Reading the interface between an antibody Fv and a Pseudomonas DUF2845 protein

The starting design is an antibody Fv, a pair of heavy-chain and light-chain variable domains, and it has no reliably predicted position on its target, a DUF2845 domain-containing protein from an unclassified Pseudomonas. Every structure and outcome here reflects a computer's prediction of the interface, with nothing measured in a laboratory.

Target sequence: MKTRLTLLGLPLLLLAGESFASLRCEKGIASEGDRMVEVQSKCGEPVSQNVIAYSKTRTGNRSVEVEVQEWVYGPRSGGMLYFLRFEGGILKRIESKRGS

Starting design: VH: DVQLQESGPGLVKPSQSLSLTCSVTGYSITSGFNWNWIRQFPGNKLEWMGYIANNGLTRYNPSLKNRVSITRDTSKNQFFLKLNSVTAEDTARYYCTRYNLAFDYWGQGTLVTVSA VL: DIVMTQSQKFMSTSVGDRVSITCKASQNVQQQLAWYQQKPGQSPKLLIYSASIRYTGVPDRFTGSGSGTDFTLTINNMKSEDLADYFCQQGLYFPRTFGAGTKLELK

Structure prediction before any mutation:
Amino acid sequence: MKTRLTLLGLPLLLLAGESFASLRCEKGIASEGDRMVEVQSKCGEPVSQNVIAYSKTRTGNRSVEVEVQEWVYGPRSGGMLYFLRFEGGILKRIESKRGS
Amino acid sequence: DVQLQESGPGLVKPSQSLSLTCSVTGYSITSGFNWNWIRQFPGNKLEWMGYIANNGLTRYNPSLKNRVSITRDTSKNQFFLKLNSVTAEDTARYYCTRYNLAFDYWGQGTLVTVSA
Amino acid sequence: DIVMTQSQKFMSTSVGDRVSITCKASQNVQQQLAWYQQKPGQSPKLLIYSASIRYTGVPDRFTGSGSGTDFTLTINNMKSEDLADYFCQQGLYFPRTFGAGTKLELK
């Protein structure tokens, strides 16, 4: 599930796949904890959005499933892509990776 | 303008399979979103049946497990419902619809009656 | 499955009234709640998504409120064209589930 960081020869701080708490967008800052609708309002339509998994979670005495989506924004400077992971419609992680 | 249109036989015999087509215009079914089948029973109860996503991933309502399959023909921009082993309880109006944070575009629906 | 309960199957109202339709989820669905309007012979039409956001073209007399388990669709200044069935739907958990609907009728 985690993004693989396979970029060879890059400095440690410049390796693709860095994790961020937020992403600056044209109409605001997308932050962990934002709902999908908030991110779409701030950042516009992603270049890709896919269901990548289903996660079982316990709510009270029941096991229920929520959707895991990955949205991709970019490319930005340097060919950087930003991968936004949503679980149950809530932004949980932002990672970057150089496109290749 | 996005439009969805259901087509298929309106009468199906018990124990046979129900097959429906959704034709989509104005948006490519591979470009985004989930492409769904929802049915409405006599008495207005709505039941989500399943989807095929833009990447081809499918998900089905567990209540229909093993009877439902959803497939697509991307070259025709169509997706399909197959429901096996039907009974009179499967009599309903069947809708195809797109999910984008909610079910935002619906076809007009097609009535399917299961009767001998 | 998450059960969506619309406790009133029918509601009598008059043109110009303020009408509130309720929906209760059996578990917390956060703000992932949508409302649909369905008139006789028509498919459902999206009114409200994410609990409170009006879909494009929906008049501002329709407002949605609530989060968690308790949700309300309010129609201010009821009009004759608002006579319809109204359904809530949760979008957090699979399977997606709908309320049984509330029919608005004239007094």

Residues are numbered sequentially along each chain, not by an antibody numbering scheme. Each design is made from the best design so far and compared with it.

What does heavy-chain N55F/L57R do to the starting design? Computed binding goes down. These CDR-H2 mutations replace a small amide with an aromatic ring and a hydrophobic side chain with a positive one. Neither version settles on the target, so no contacts explain the drop.

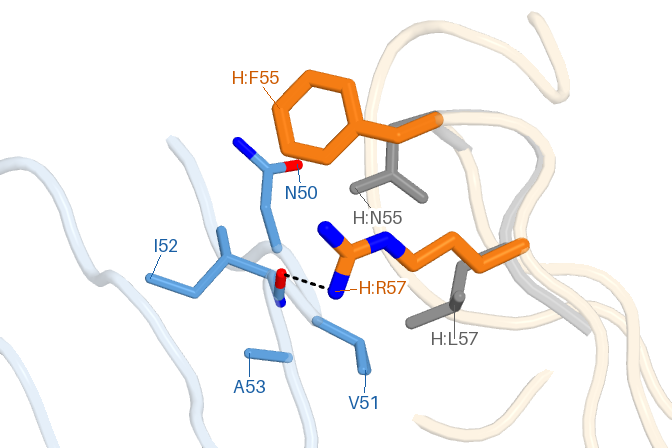
Heavy-chain N55F/L57R near target N50, V51, I52 and A53, with the old binder laid onto the new pose, old side chains gray, new ones orange and target residues blue. In every panel, a dashed line is a polar contact in that particular model; the text follows the consensus of the predictions, so the two can differ.

How does light-chain Y93N fare? It is predicted to be deleterious. A large aromatic side chain in CDR-L3 gives way to a small polar one, but with the binding position uncertain before and after, the cause is unclear.

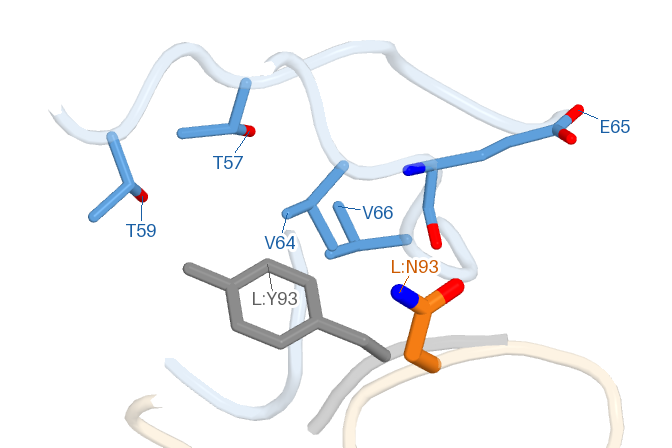
Light-chain Y93N with target T57, T59, V64, E65 and V66.

What happens when heavy-chain Y51R is paired with light-chain Y49F? The modelled interface deteriorates. CDR-H2 trades a ring for a positive charge, and a light-chain framework tyrosine loses its hydroxyl. There is still no dependable pose to interpret, and the starting design stays in place.

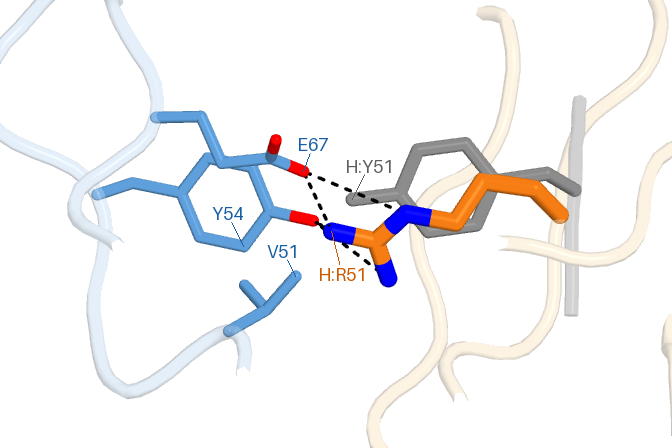
Heavy-chain Y51R with target V51, Y54 and E67.

What is the effect of heavy-chain F33Y/L101F? The modelled interface improves greatly, and this becomes the best design so far. The Fv now takes up a defined position. Heavy-chain Y33 in CDR-H1 rests against target Q49, while heavy-chain F101 in CDR-H3 lies on the target helix at M36, V37 and Q40. A broad, rigid ring plausibly covers this partly hydrophobic surface better than leucine, although this pair alone cannot show which mutation matters.

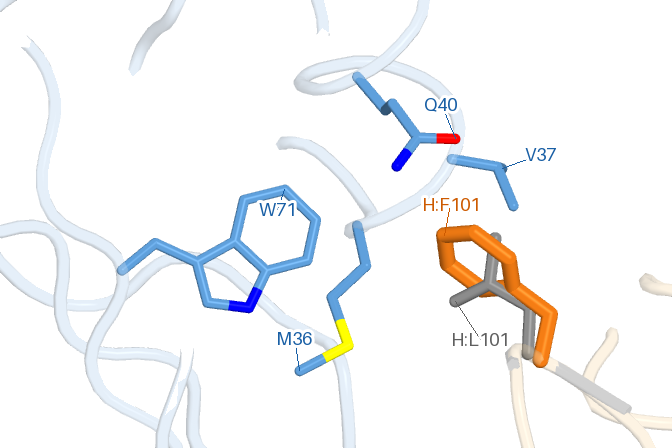
Heavy-chain L101F with target M36, V37, Q40 and W71.

How does the new pose respond to heavy-chain Y51P with light-chain L92F? Computed binding falls sharply, and the pose becomes uncertain. Heavy-chain Y51 had hydrogen-bonded to target Y54 and E67 and packed against that tyrosine, while light-chain L92 lay against target V66 and G88. Proline cannot make those side-chain bonds and constrains the backbone, and phenylalanine may crowd the leucine's space. Either could be responsible.

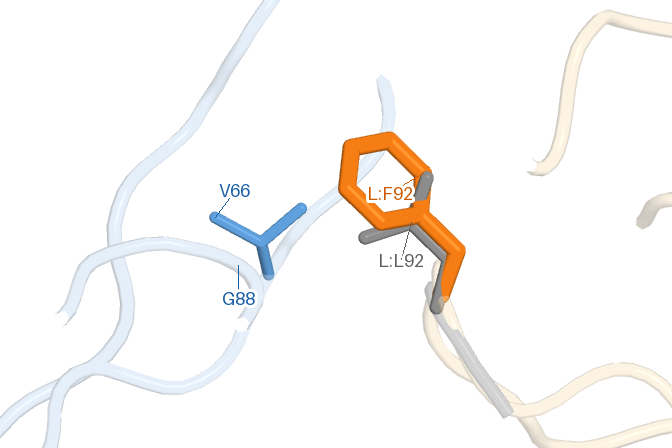
Light-chain L92F with target V66 and G88, the variant laid onto the earlier design's pose.

Does heavy-chain R59K, which keeps a positive charge in CDR-H2, make a difference? It is predicted to be beneficial, and joins F33Y/L101F in the best design so far. Like arginine, lysine forms a salt bridge with target E65 and touches target Y54. It gives up the additional packing against E65, and light-chain Y93 loses a hydrogen bond to target T59. The slimmer lysine may fit more easily, but the contacts themselves do not explain the gain.

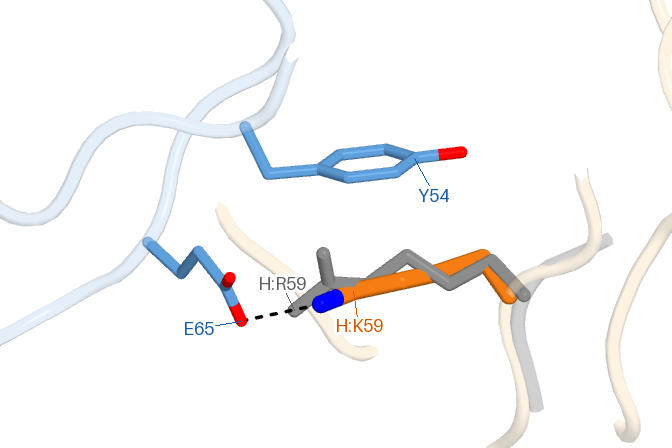
Heavy-chain R59K with target Y54 and E65.

What follows from heavy-chain L57I/K59R? The modelled interface deteriorates badly. Heavy-chain L57 sat against target V51, whereas isoleucine only grazes target V51 and Y54. The restored arginine keeps the salt bridge to target E65, but heavy-chain Y51 no longer packs against target Y54. Together the mutations seem to loosen the fit of CDR-H2 along this strand.

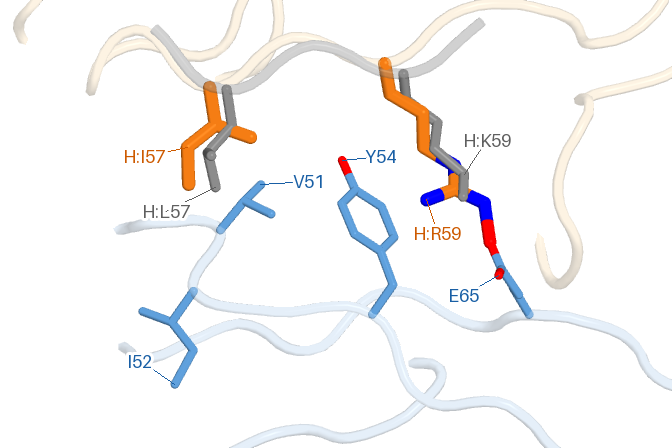
Heavy-chain L57I/K59R with target V51, I52, Y54 and E65.

What do two histidines, heavy-chain N34H/N100H, bring? The pair is predicted to be neutral and is not kept. Heavy-chain H34 in CDR-H1 preserves the asparagine's hydrogen bond to target E67. In CDR-H3, heavy-chain H100 bonds to target Q40, where asparagine only brushed target Q49. Heavy-chain Y33 gains a hydrogen bond to target E45, but light-chain F94 loses its packing against target V66. These gains and losses may offset each other.

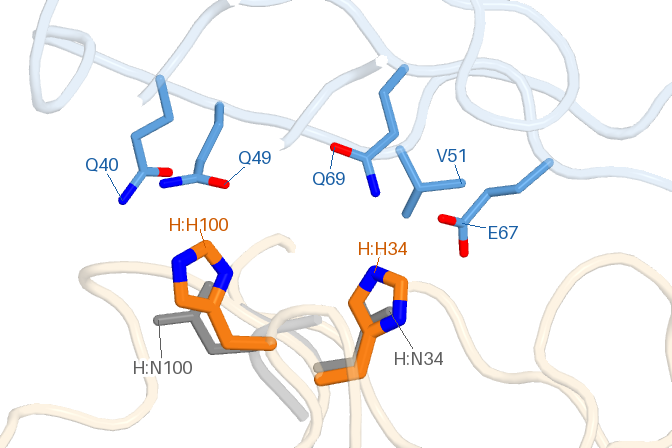
Heavy-chain N34H/N100H with target Q40, Q49, V51, E67 and Q69.

What comes of heavy-chain A53M? Computed binding drops steeply. The alanine's methyl group in CDR-H2 fits against target V51, and with methionine the Fv has no reliable placement. Both side chains are hydrophobic, so lack of room is the likely problem.

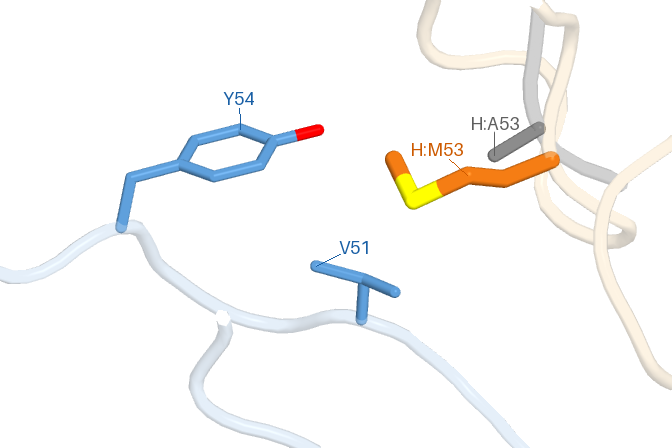
Heavy-chain A53M with target V51 and Y54.

How does heavy-chain Y33T compare? Computed binding is essentially unchanged, and tyrosine stays. Threonine makes no lasting target contact, so the packing against target Q49 disappears, but the backbone of heavy-chain G32 gains a hydrogen bond to that residue. The ring appears dispensable, which suggests that L101F supplied much of the earlier gain from F33Y/L101F.

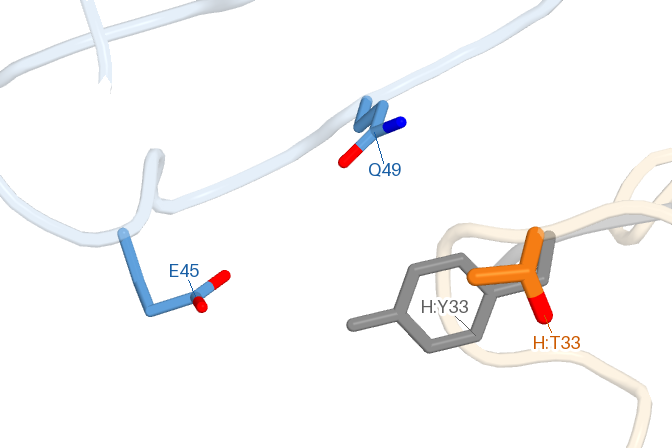
Heavy-chain Y33T with target E45 and Q49.

What about heavy-chain A53L? It is predicted to be strongly deleterious. Alanine's contact with target V51 again gives way to an uncertain pose. Branched leucine and flexible methionine behave alike, supporting the inference that this position has space only for a small side chain.

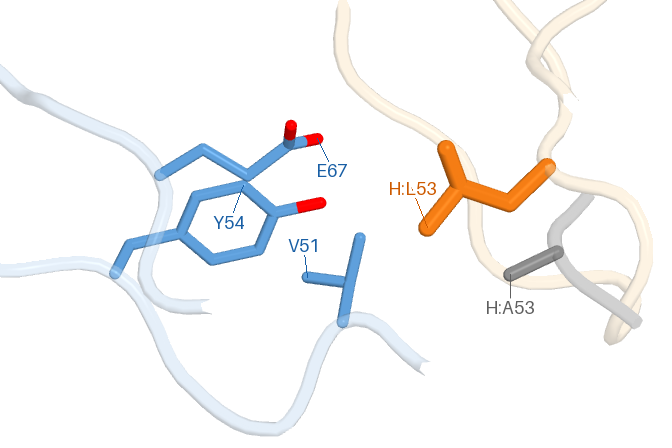
Heavy-chain A53L with target V51, Y54 and E67.

What does heavy-chain L57I do on its own? The modelled interface holds steady, and leucine is retained. The hydrophobic contact shifts from target V51 to target Y54, and heavy-chain Y33 picks up a hydrogen bond to target E45. Since isoleucine is tolerated here, the large drop with L57I/K59R probably came from the arginine or from the combination.

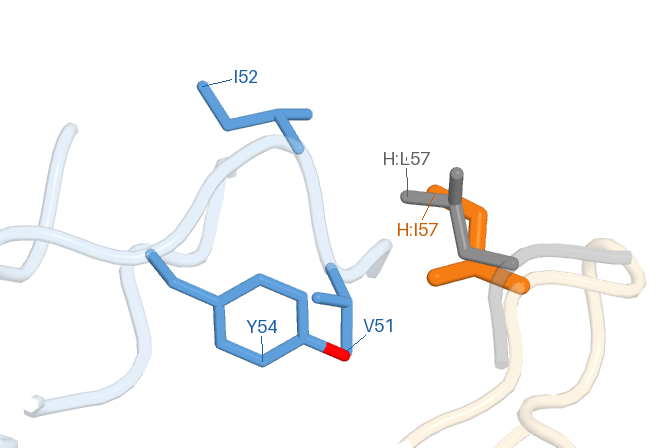
Heavy-chain L57I with target V51, I52 and Y54.

How does heavy-chain F101L combined with light-chain F94W turn out? The modelled interface deteriorates severely, leaving no well-defined pose. Heavy-chain F101 had covered target M36, V37, Q40 and W71. Light-chain F94 in CDR-L3 had packed against target Y54, E65, V66 and E67, with a backbone-to-backbone hydrogen bond to E65. Leucine may underfill the first site and tryptophan may overfill the second, but their effects cannot be separated.

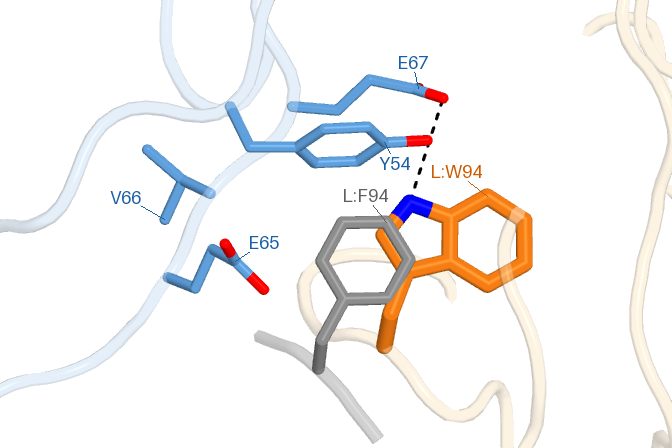
Light-chain F94W with target Y54, E65, V66 and E67.

Where does heavy-chain N55M/L57I lead? Computed binding goes down. Heavy-chain N55 had hydrogen-bonded to the backbone of target V51, whereas methionine simply rests against target N50. Heavy-chain I57 contacts target V51 and Y54, and the backbone of heavy-chain T58 gains a hydrogen bond to that tyrosine. Because L57I alone is neutral, the likely cost is losing the asparagine, whose amide suits an exposed strand backbone.

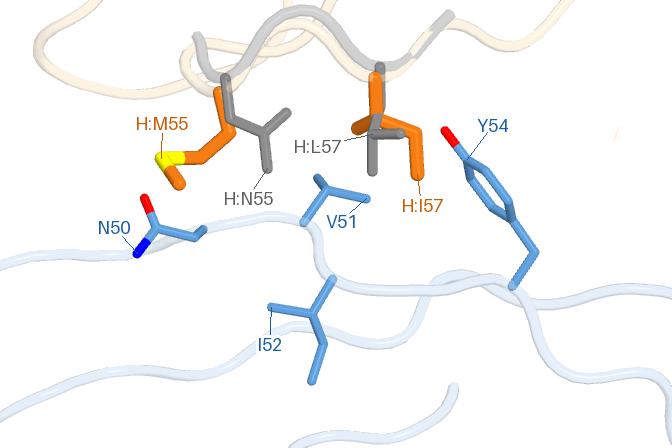
Heavy-chain N55M/L57I with target N50, V51, I52 and Y54.

What is the result of light-chain Q31D in CDR-L1? It is predicted to be neutral and is not adopted. Aspartate keeps glutamine's contact with target R35 and adds a salt bridge, while light-chain Y49 loses contact with target V37. A charge pair on an exposed loop competes with water, so it may yield too little to outweigh the lost packing.

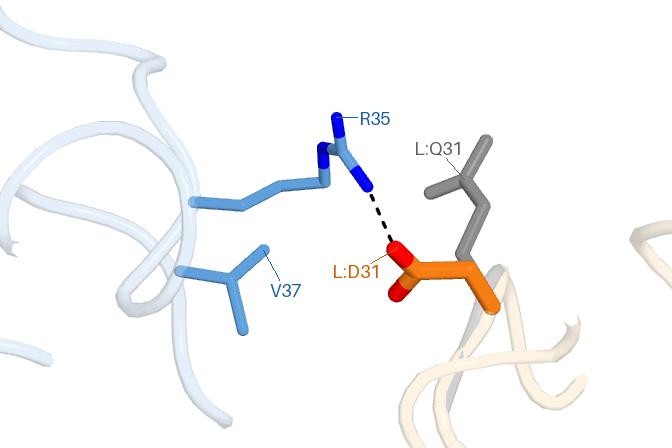
Light-chain Q31D with target R35 and V37.

And light-chain S50Q in CDR-L2? Computed binding stays about level, so serine remains. Glutamine still touches target V37 and reaches far enough to hydrogen-bond to target R35. However, light-chain Q31 stops packing against that arginine, and light-chain Y49 against that valine. The longer side chain seems to exchange contacts without a net gain.

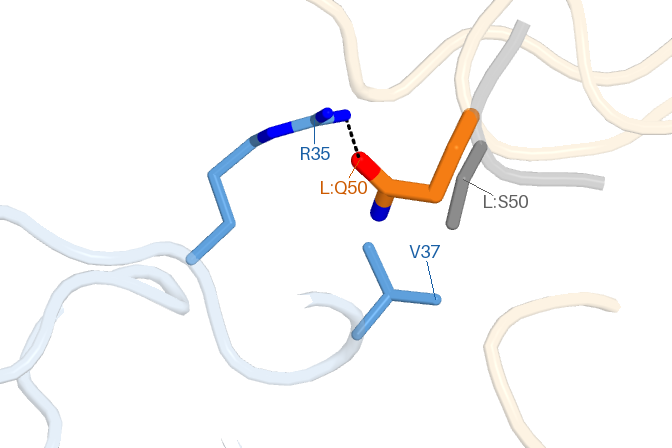
Light-chain S50Q with target R35 and V37.

How does CDR-L3 take light-chain Y93N/F94Y? The pair is predicted to be highly deleterious, and the Fv loses its defined position. Light-chain Y93 had lain across target V64 and V66, a hydrophobic patch that asparagine would cover poorly. The added hydroxyl at light-chain 94 might also disturb the close fit against target Y54 and E65 through E67. Y93N was unfavorable in the starting design too, but neither mutation is isolated in this pose.

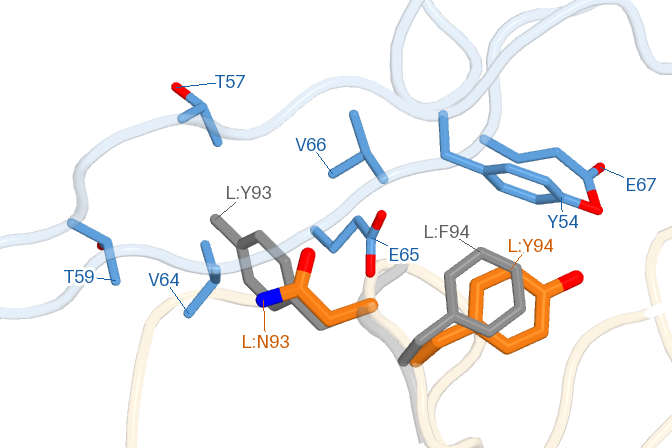
Light-chain Y93N/F94Y with target Y54, T57, T59, V64, E65, V66 and E67, the variant laid onto the earlier design's pose.

What happens with heavy-chain F101G? Computed binding plunges, and no reliable pose remains. Glycine removes the ring that spanned target M36, V37, Q40 and W71, and it may also make CDR-H3 more flexible. As a single mutation, it gives the most direct evidence that the modelled interface depends on this phenylalanine.

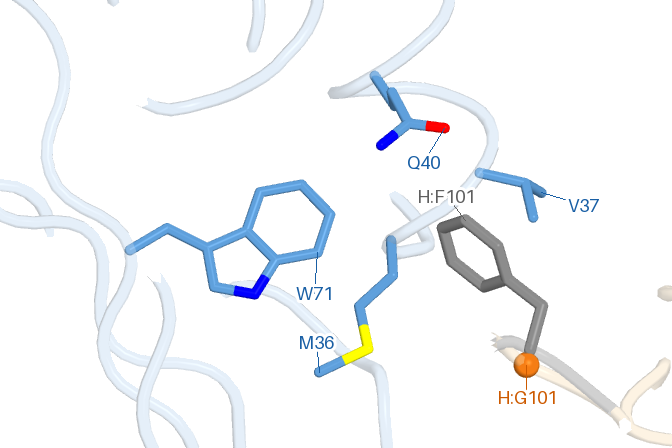
Heavy-chain F101G with target M36, V37, Q40 and W71, the variant laid onto the earlier design's pose.

The best design overall carries heavy-chain F33Y/R59K/L101F with an unchanged light chain. Its modelled interface is confident and far better than that of the starting design.

Final design: VH: DVQLQESGPGLVKPSQSLSLTCSVTGYSITSGYNWNWIRQFPGNKLEWMGYIANNGLTKYNPSLKNRVSITRDTSKNQFFLKLNSVTAEDTARYYCTRYNFAFDYWGQGTLVTVSA VL: DIVMTQSQKFMSTSVGDRVSITCKASQNVQQQLAWYQQKPGQSPKLLIYSASIRYTGVPDRFTGSGSGTDFTLTINNMKSEDLADYFCQQGLYFPRTFGAGTKLELK

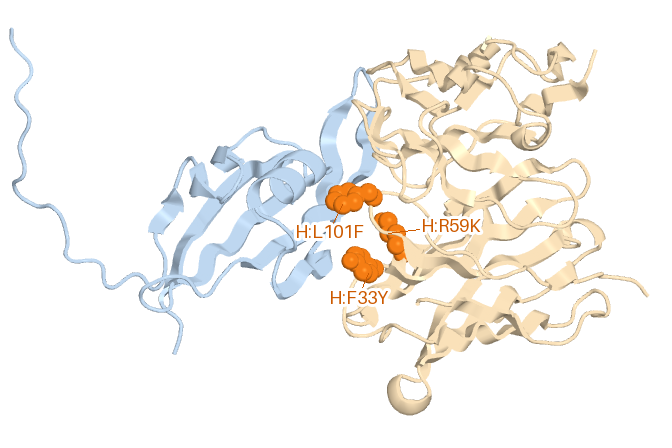
The whole final complex, with the target pale blue, the binder pale orange and side chains that differ from the start shown as orange spheres.

For this target, the predictions favor phenylalanine at heavy-chain 101, covering the helix at target M36, V37 and Q40 and reaching W71. Along the target strands, they favor a small alanine at heavy-chain 53 against V51, asparagine at heavy-chain 55 for the V51 backbone, leucine or isoleucine at heavy-chain 57, and lysine over arginine at heavy-chain 59 opposite E65.

They also favor keeping light-chain L92, Y93 and F94 as a hydrophobic cover around target V66, and heavy-chain Y51 against target Y54, although in this pose these were changed only in pairs. Target E67 is met by hydrogen bonds from heavy-chain N34 and Y51 and a salt bridge from light-chain R96.

Heavy-chain 33 and light-chain 31 and 50 tolerate the substitutions tried, but extra polar contacts to target R35, Q40 or E45 bring no net predicted gain. The changes to avoid are added bulk at heavy-chain 53, removal of the ring at heavy-chain 101, and probably any mutation that gives up the bond from heavy-chain 55 or reshapes the close-fitting CDR-L3.